The target is ferrous iron transport protein A from Chloroflexota, or possibly one domain of it: MPHETRRSRLSRESAPQNENPSEQLLPLSELESGQQATFVELRGGWGMKGRITSLGFTPGVSILMIQNYGWGPLIVEVRGTRVALGRHEANRILVQRSPS

The starting binder is a nanobody of 121 residues: EVQLVESGGGTVQPGGSLRLSCEVSGTTVSENLLGWDRQAPGKQRELVATIAIDGGTQYADSVKGRFAISRDKDKNTVYLEMNNLKPEDTAVYYCDVWLDFGGIMVLSTSWGQGTQVTVSS

This is the structural model for those sequences.
Amino acid sequence: MPHETRRSRLSRESAPQNENPSEQLLPLSELESGQQATFVELRGGWGMKGRITSLGFTPGVSILMIQNYGWGPLIVEVRGTRVALGRHEANRILVQRSPS
Amino acid sequence: EVQLVESGGGTVQPGGSLRLSCEVSGTTVSENLLGWDRQAPGKQRELVATIAIDGGTQYADSVKGRFAISRDKDKNTVYLEMNNLKPEDTAVYYCDVWLDFGGIMVLSTSWGQGTQVTVSS
């Protein structure tokens, strides 16, 4: 990867405000192994909504990322059950990361 | 119902090789995400290798370059070829099938008994 330009030097004065004052919503696919987050909502894909809900993805539930190596399925734990998600599906699941 | 039967384990010396097999019934190896996990005594279950629907393979760092996952559509079987085995590879090995439930891949709750691999001098 090329060197990333630090945002603070380029847009500090005019940068848009962060919409989440203390924490950002992020796709589940960006949660790193060992991190915990709270399920917020499923973005699009109404066809999988019933399935994900029956697996325990309901608003406010805690999600623990068991494995996210950047390859293969993401493995999460929800209500004590381990579920493997494709990255495409995980991109549709919005979570709020818990402070460590 | 999905059923998995692992075989091919055994006792080998360090540096030896084994080929594990997993016969799958109730679904097909070509339409599912497949993998191998292992569990050593007193340790957590560890994902070792996966093969995606498109045939792409990935490995845990601890086995990369030594293990190879493959599948045979005609025999509906998943393989794990293990080379240059080390004592830390000693574990019960389980094959994994993630099933598609409405666009979500869910680890099957039907597990085989696993196959024991023991690497000792």
């Amino acid at each position: 990867m090329p060197h990333e330009t630090r945002r603070s030097r380029l847009s500090r004065e005019s940068a848009p405000q962060n919409e989440n004052p203390s924490e950002q919503l992020l796709p589940l696919s960006e949660l790193e192994s060992g991190q915990q987050a709270t399920f917020v909502e499923l973005r699009g894909g109404w066809g999988m909504k019933g399935r994900i809900t029956s697996l325990g993805f309901t608003p406010g539930v805690s999600i623990l990322m068991i494995q996210n190596y950047g390859w293969g399925p993401l493995i999460v734990e929800v209500r004590g059950t381990r579920v493997a998600l494709g990255r495409h599906e995980a991109n549709r699941i919005l979570v709020q990361r818990s402070p460590s | 119902e999905v059923q998995l039967v692992e075989s091919g384990g055994g006792t080998v010396q360090p540096g030896g090789s084994l080929r594990l097999s997993c016969e799958v019934s109730g679904t097909t190896v070509s339409e599912n995400l497949l993998g191998w996990d292992r569990q050593a005594p007193g340790k957590q279950r560890e994902l070792v290798a996966t093969i995606a629907i498109d045939g792409g393979t990935q490995y845990a760092d601890s086995v990369k370059g030594r293990f190879a996952i493959s599948r045979d559509k005609d025999k509906n079987t998943v393989y794990l070829e293990m080379n240059n085995l080390k004592p830390e590879d000693t574990a019960v090995y389980y094959c994994d099938v993630w099933l598609d439930f409405g666009g979500i891949m869910v680890l099957s709750t039907s597990w085989g008994q696993g196959t024991q691999v023991t690497v000792s001098s």

The site on the target combines a helical stretch (Met48, Arg51, Ile52, Ser54, Leu55), strand residues (Ile66, Gln67, Ile75 and Thr81 through Leu85) and loop residues (Tyr69, Trp71, Pro73). Numbering runs sequentially along each chain, with no antibody scheme. Every structure and outcome here is computed, and none is measured at the bench. The starting nanobody, our initial running best, has no reliable modelled position on the target, so its residues cannot be assigned partners.

The first candidate makes two changes in the binder's CDR3, phenylalanine 101 to arginine and isoleucine 104 to glutamate. It is predicted to bind more weakly, and its placement remains uncertain. Both changes trade a hydrophobic side chain for a charged one, so neither can be singled out.

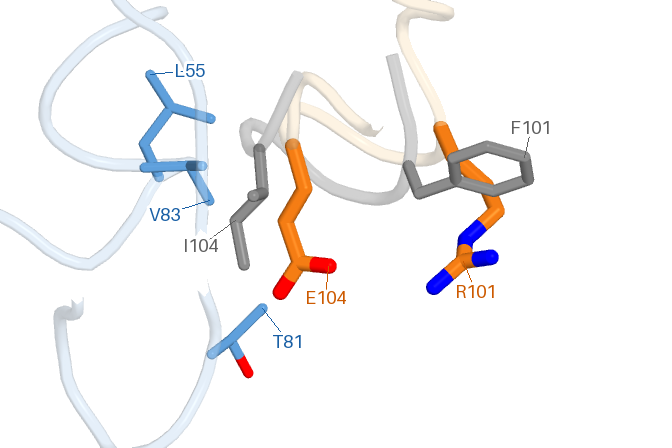
Phenylalanine 101 to arginine and isoleucine 104 to glutamate near target Leu55, Thr81 and Val83, with the old binder laid onto the new pose, old side chains gray, new ones orange and target residues blue. The close-ups each come from a single predicted structure, whose polar contacts are dashed; some don't hold up in repeat predictions, and the text doesn't count them.

Next comes methionine 105 to phenylalanine, also in CDR3. Predicted binding stays about the same. Replacing a flexible side chain with a rigid ring does not settle the nanobody on the target.

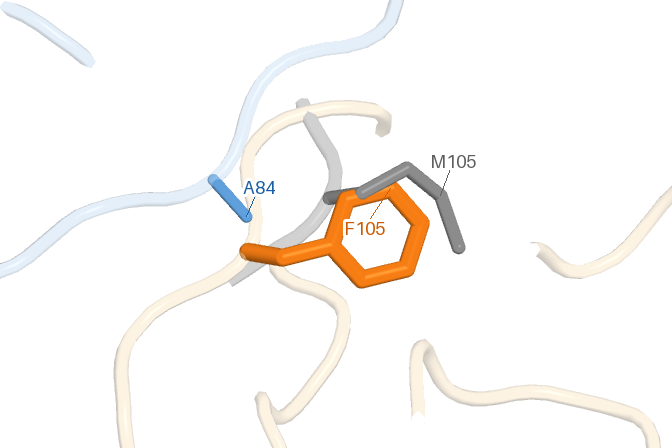
Methionine 105 to phenylalanine, with target Ala84.

Changing phenylalanine 101 to glutamine puts a neutral amide in place of the ring. This leaves predicted binding essentially level. With neither version convincingly docked, that says little about what the position needs in a formed interface.

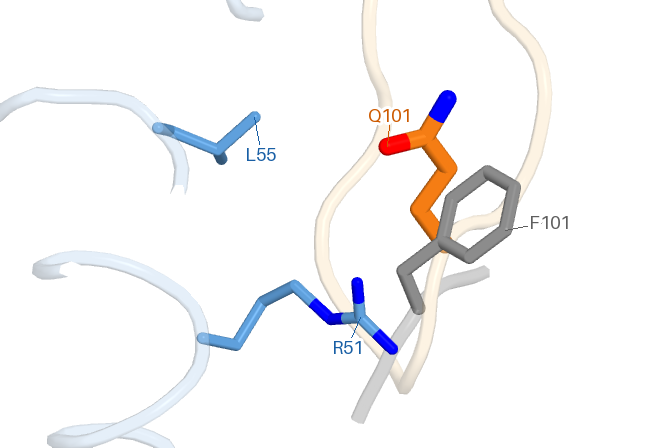
Phenylalanine 101 to glutamine, with target Arg51 and Leu55.

Glycine 102 to tryptophan adds a bulky side chain to CDR3 where there was none. The candidate is expected to bind about as tightly as the running best, and it still finds no definite orientation.

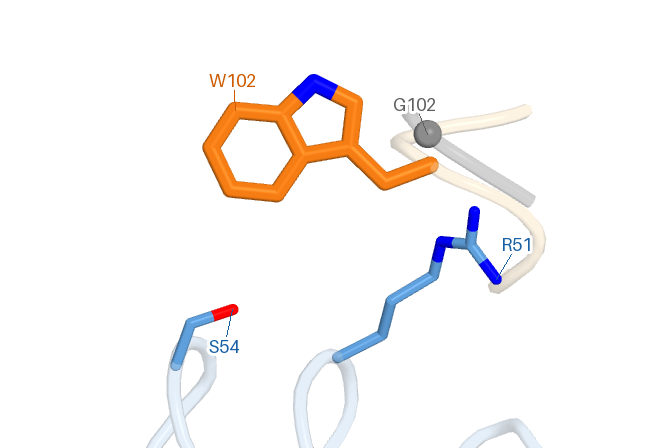
Glycine 102 to tryptophan near target Arg51 and Ser54, with the old binder laid onto the new pose.

Isoleucine 104 to aspartate introduces a short acidic side chain. The nanobody is predicted to bind more weakly. There are no trustworthy contacts to read, but this echoes the earlier glutamate and suggests that negative charge suits the position poorly.

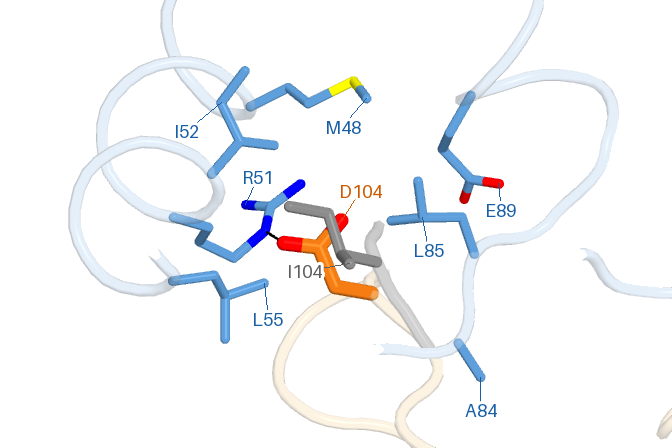
Isoleucine 104 to aspartate, with target residues including Arg51, Ile52, Leu55 and Leu85.

Another candidate changes glycine 102 to proline. Weaker binding is predicted, again without a dependable pose. Since tryptophan was tolerated, the likelier problem is that proline restricts the backbone and removes its amide hydrogen.

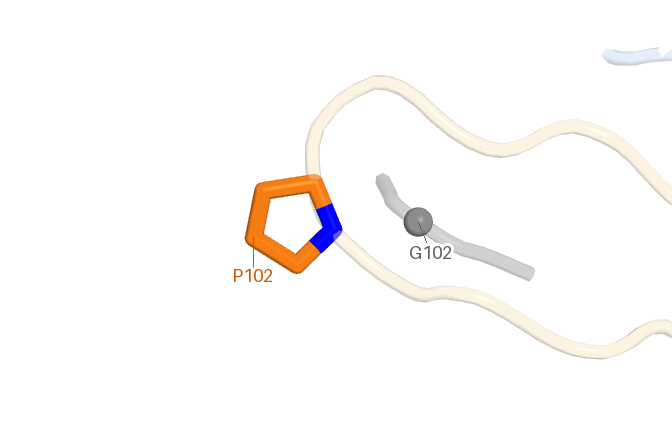
Glycine 102 to proline, with the old binder laid onto the new pose and no target residue close enough to draw.

In CDR1, the change is leucine 33 to aspartate. This one is predicted to bind more weakly and remains unplaced. Losing hydrophobic surface may be the cost, though no contacts are available to confirm it.

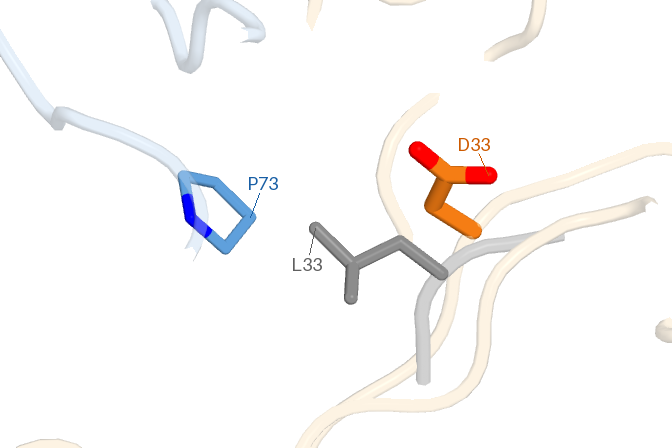
Leucine 33 to aspartate, with target Pro73.

Back in CDR3, tryptophan 98 to tyrosine exchanges one aromatic side chain for another. The candidate is predicted to bind more tightly and becomes the running best. A credible complex now appears, with binder Tyr98 lying against target Ile75, Arg82 and Ala84. The smaller ring may fit this strand surface more easily than the indole does.

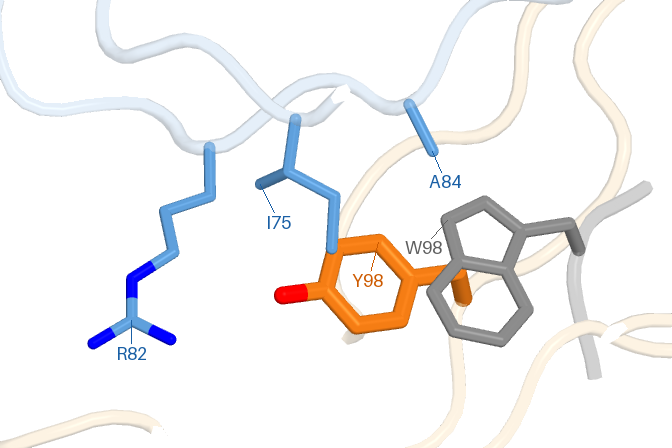
Tryptophan 98 to tyrosine, with target Ile75, Arg82 and Ala84.

From that design, a candidate combines tyrosine 98 to tryptophan with valine 106 to proline. The tyrosine makes the contacts just described, and the valine rests on target Leu55. The pair is predicted to bind far more weakly, and the defined pose disappears. Proline could distort CDR3, but the starting design with Trp98 also lacked a pose, so the reversal alone might explain much of the loss.

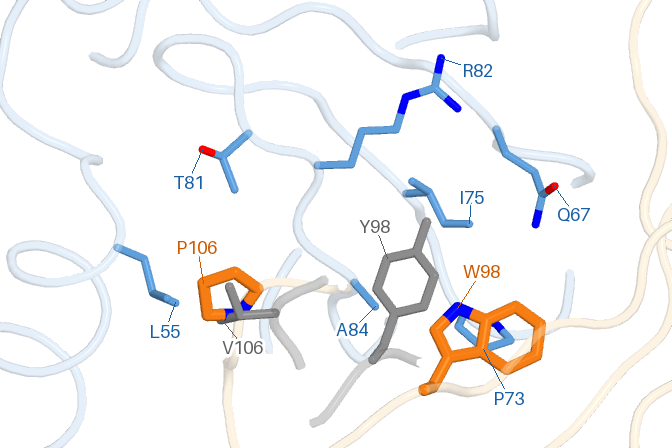
Tyrosine 98 to tryptophan and valine 106 to proline, with target residues including Leu55, Ile75, Arg82 and Ala84.

The next pair is isoleucine 104 to valine and leucine 107 to isoleucine. Binder Ile104 nestles among target Ile52, Leu55 and Leu85, while binder Leu107 lies against target Arg82 and shares a main-chain hydrogen bond with it. Predicted binding falls sharply, and the nanobody can no longer be placed. Valine may be too short for the hydrophobic patch, or isoleucine's branching may crowd the backbone pairing; the two effects are not separated.

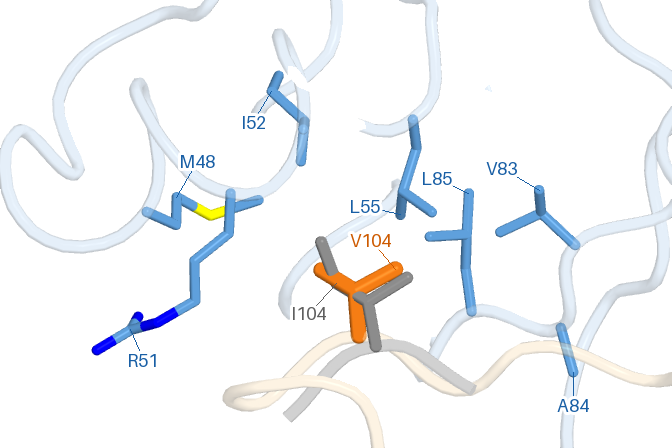
Isoleucine 104 to valine, with target residues including Ile52, Leu55 and Leu85.

In CDR2, glutamine 58 to histidine comes together with tyrosine 59 to serine. The glutamine touches target Gln67 and Tyr69 and hydrogen bonds to the backbone of target Pro73; the tyrosine uses its own backbone to bond to target Tyr69. Tighter binding is predicted, and both changes enter the running best. Binder His58 gives up the Pro73 bond but keeps the other partners and reaches target Trp71, while binder Ser59 preserves the backbone bond. A ring may suit this aromatic loop, although the gain belongs to the pair.

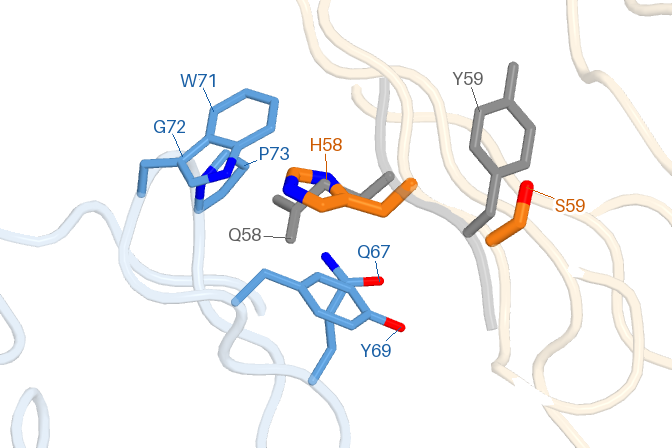
Glutamine 58 to histidine and tyrosine 59 to serine, with target Gln67, Tyr69, Trp71, Gly72 and Pro73.

Phenylalanine 101 to isoleucine replaces a ring that now lies on Arg51 and Leu55 of the target helix. The result is predicted to bind more weakly. Isoleucine only grazes Arg51 and loses Leu55, so in the docked complex reach or a flat face seems to matter. The earlier indifference to glutamine came before there was a defined interface to lose.

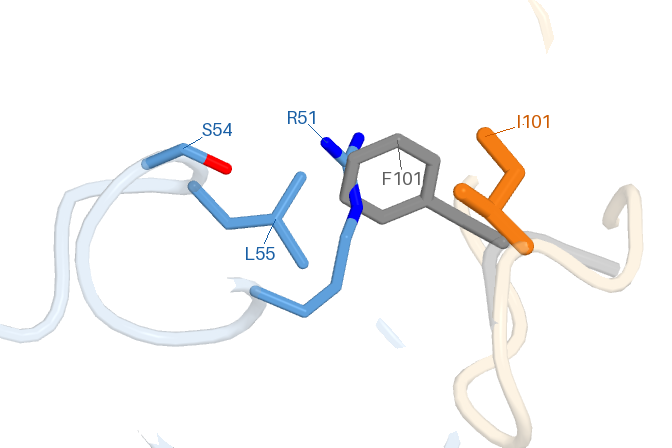
Phenylalanine 101 to isoleucine, with target Arg51, Ser54 and Leu55.

Isoleucine 104 to threonine alters a side chain whose partner in the running best is target Leu85. This candidate is expected to bind more weakly. Threonine hydrogen bonds to target Arg51 and touches it and Leu55, and binder His58 gains a bond to the backbone of target Trp71, but the Leu85 contact is gone. The new bonds apparently do not repay the lost hydrophobic packing, in keeping with the acidic variants at this position.

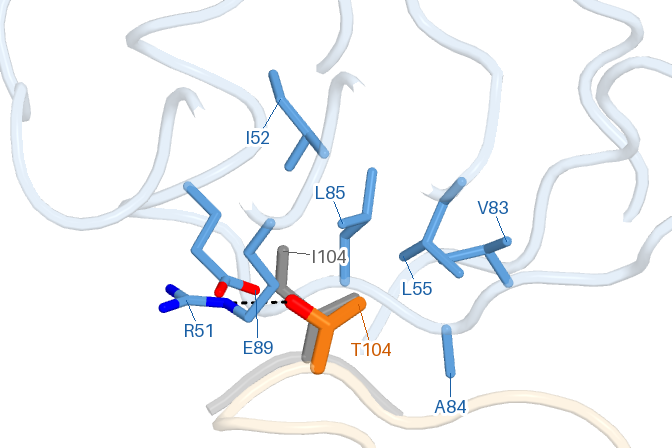
Isoleucine 104 to threonine, with target residues including Arg51, Leu55 and Leu85.

Phenylalanine 101 to isoleucine returns, now with glycine 102 to arginine. The phenylalanine covers target Arg51 and Leu55, and the glycine backbone hydrogen bonds to Arg51. Together they are predicted to bind more weakly. Binder Arg102 keeps that bond and leans on target Arg51, but Ile101 has no lasting partner, and binder Ile104 shifts from target Leu85 to Arg51. The isoleucine was already unfavorable alone, so we can say only that arginine does not rescue it.

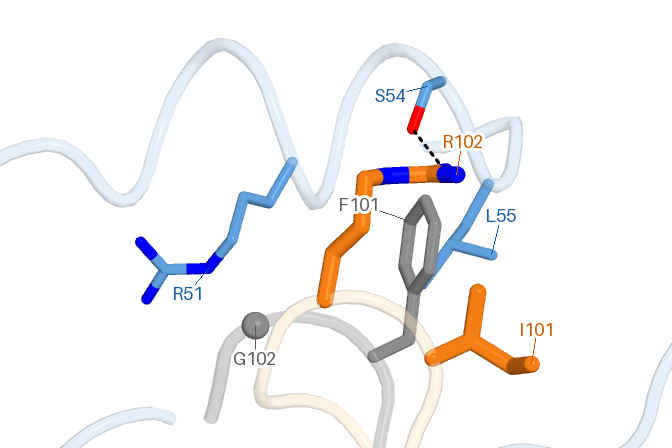
Phenylalanine 101 to isoleucine and glycine 102 to arginine, with target Arg51, Ser54 and Leu55.

Leucine 33 to arginine changes the CDR1 residue that sits against target Pro73. The nanobody is predicted to bind much more weakly and loses its settled position. With aspartate also unfavorable, the simplest inference is that the proline ring calls for a nonpolar neighbor and that either charge is costly here.

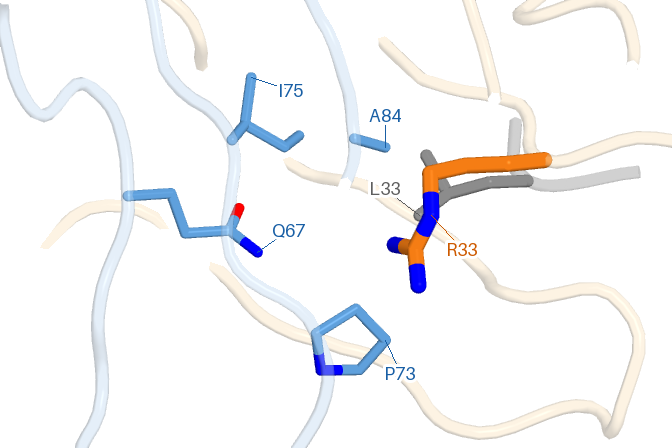
Leucine 33 to arginine, with target Gln67, Pro73, Ile75 and Ala84.

Serine 59 to glycine is then paired with glycine 103 to serine. Binder Ser59 bonds to target Tyr69 through its backbone, and binder Gly103 just brushes target Glu89. Predicted binding hardly moves, and the running best stays as it is. Gly59 retains the bond, Ser103 lightly touches target Arg51 and Glu89, and the backbone of binder Phe101 gains a bond to Arg51. Tyrosine, serine and glycine all support the same bond at 59, which suggests that it needs no particular side chain.

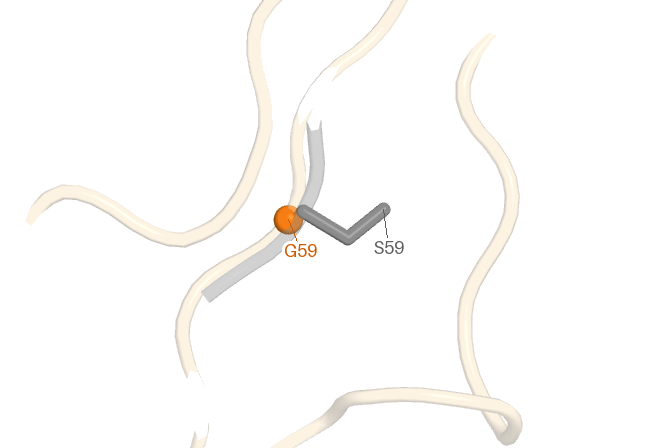
Serine 59 to glycine, with no target residue close enough to draw.

A further candidate makes tyrosine 98 to aspartate and glycine 102 to asparagine. The tyrosine now packs against target Ile75 and Arg82 and hydrogen bonds to the arginine, while the glycine backbone bonds to target Arg51. Far weaker binding is predicted, with no reliable pose left. Aspartate might in principle pair with Arg82, but it cannot supply the ring's packing surface. That is a plausible cause, though the asparagine may contribute.

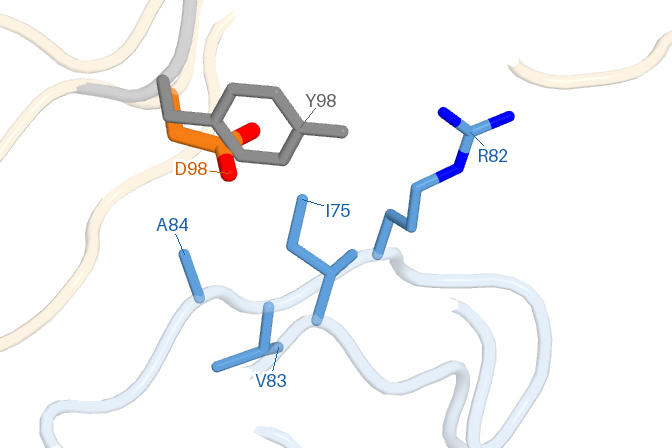
Tyrosine 98 to aspartate, with the variant laid onto the earlier design's pose beside target Ile75, Arg82, Val83 and Ala84.

Methionine 105 to tryptophan changes a residue that touches target Ala84 and pairs with it backbone to backbone. The candidate is predicted to bind more tightly and takes over as the running best. Tryptophan keeps the same interactions, so the contacts do not explain the gain. The indole may cover the alanine more fully; phenylalanine made no difference here, but it was tried in the undocked starting design.

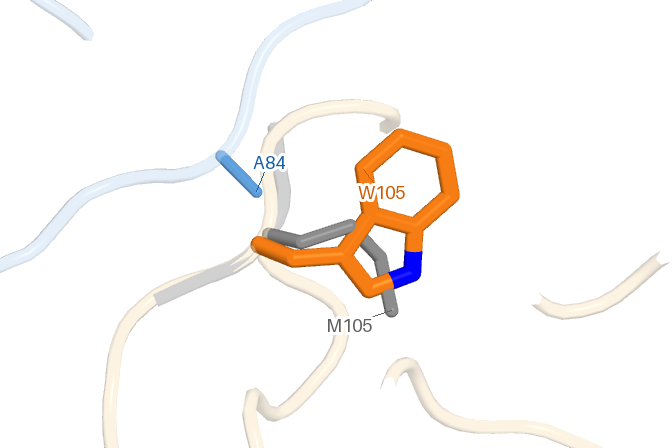
Methionine 105 to tryptophan, with target Ala84.

That design is the best overall, carrying His58, Ser59, Tyr98 and Trp105. It has a confidently modelled interface and is predicted to bind far more tightly than the start. Its sequence is: EVQLVESGGGTVQPGGSLRLSCEVSGTTVSENLLGWDRQAPGKQRELVATIAIDGGTHSADSVKGRFAISRDKDKNTVYLEMNNLKPEDTAVYYCDVYLDFGGIWVLSTSWGQGTQVTVSS

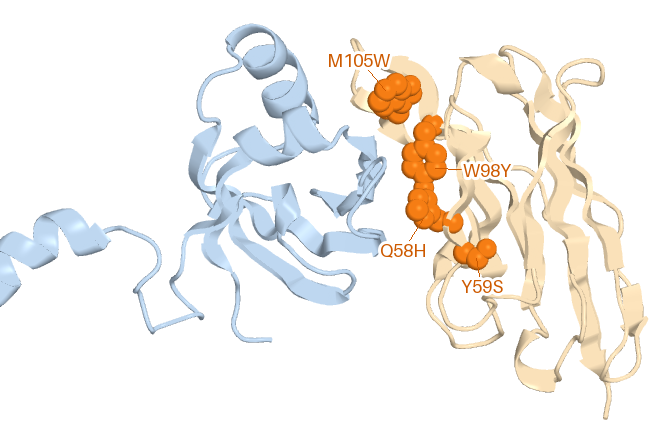
The whole final complex, with the target pale blue, the binder pale orange and the side chains that differ from the start as orange spheres.

For this target, the predictions favor a CDR3 that pairs with the strand, binder Trp105 to target Ala84 and binder Leu107 to target Arg82. That arginine also meets binder Tyr98 and forms salt bridges with binder Asp37 and Asp96, neither of which was varied. Tyrosine is preferred over tryptophan at 98, and tryptophan over methionine at 105. Toward the helix, the predictions favor hydrophobic side chains with enough reach: binder Phe101 on target Arg51 and Leu55, and binder Ile104 on target Leu85, with binder Val106 also resting on Leu55. At the target loop, they favor binder Leu33 against Pro73 and the His58 and Ser59 pair beside Tyr69 and Trp71, with 59 contributing through its backbone.

The changes to avoid, on these predictions, are charge at binder position 33, polar or acidic side chains at 104, isoleucine at 101 and proline at 102. Aspartate at 98, valine at 104, proline at 106 and isoleucine at 107 also deserve caution, though each was seen only alongside another change.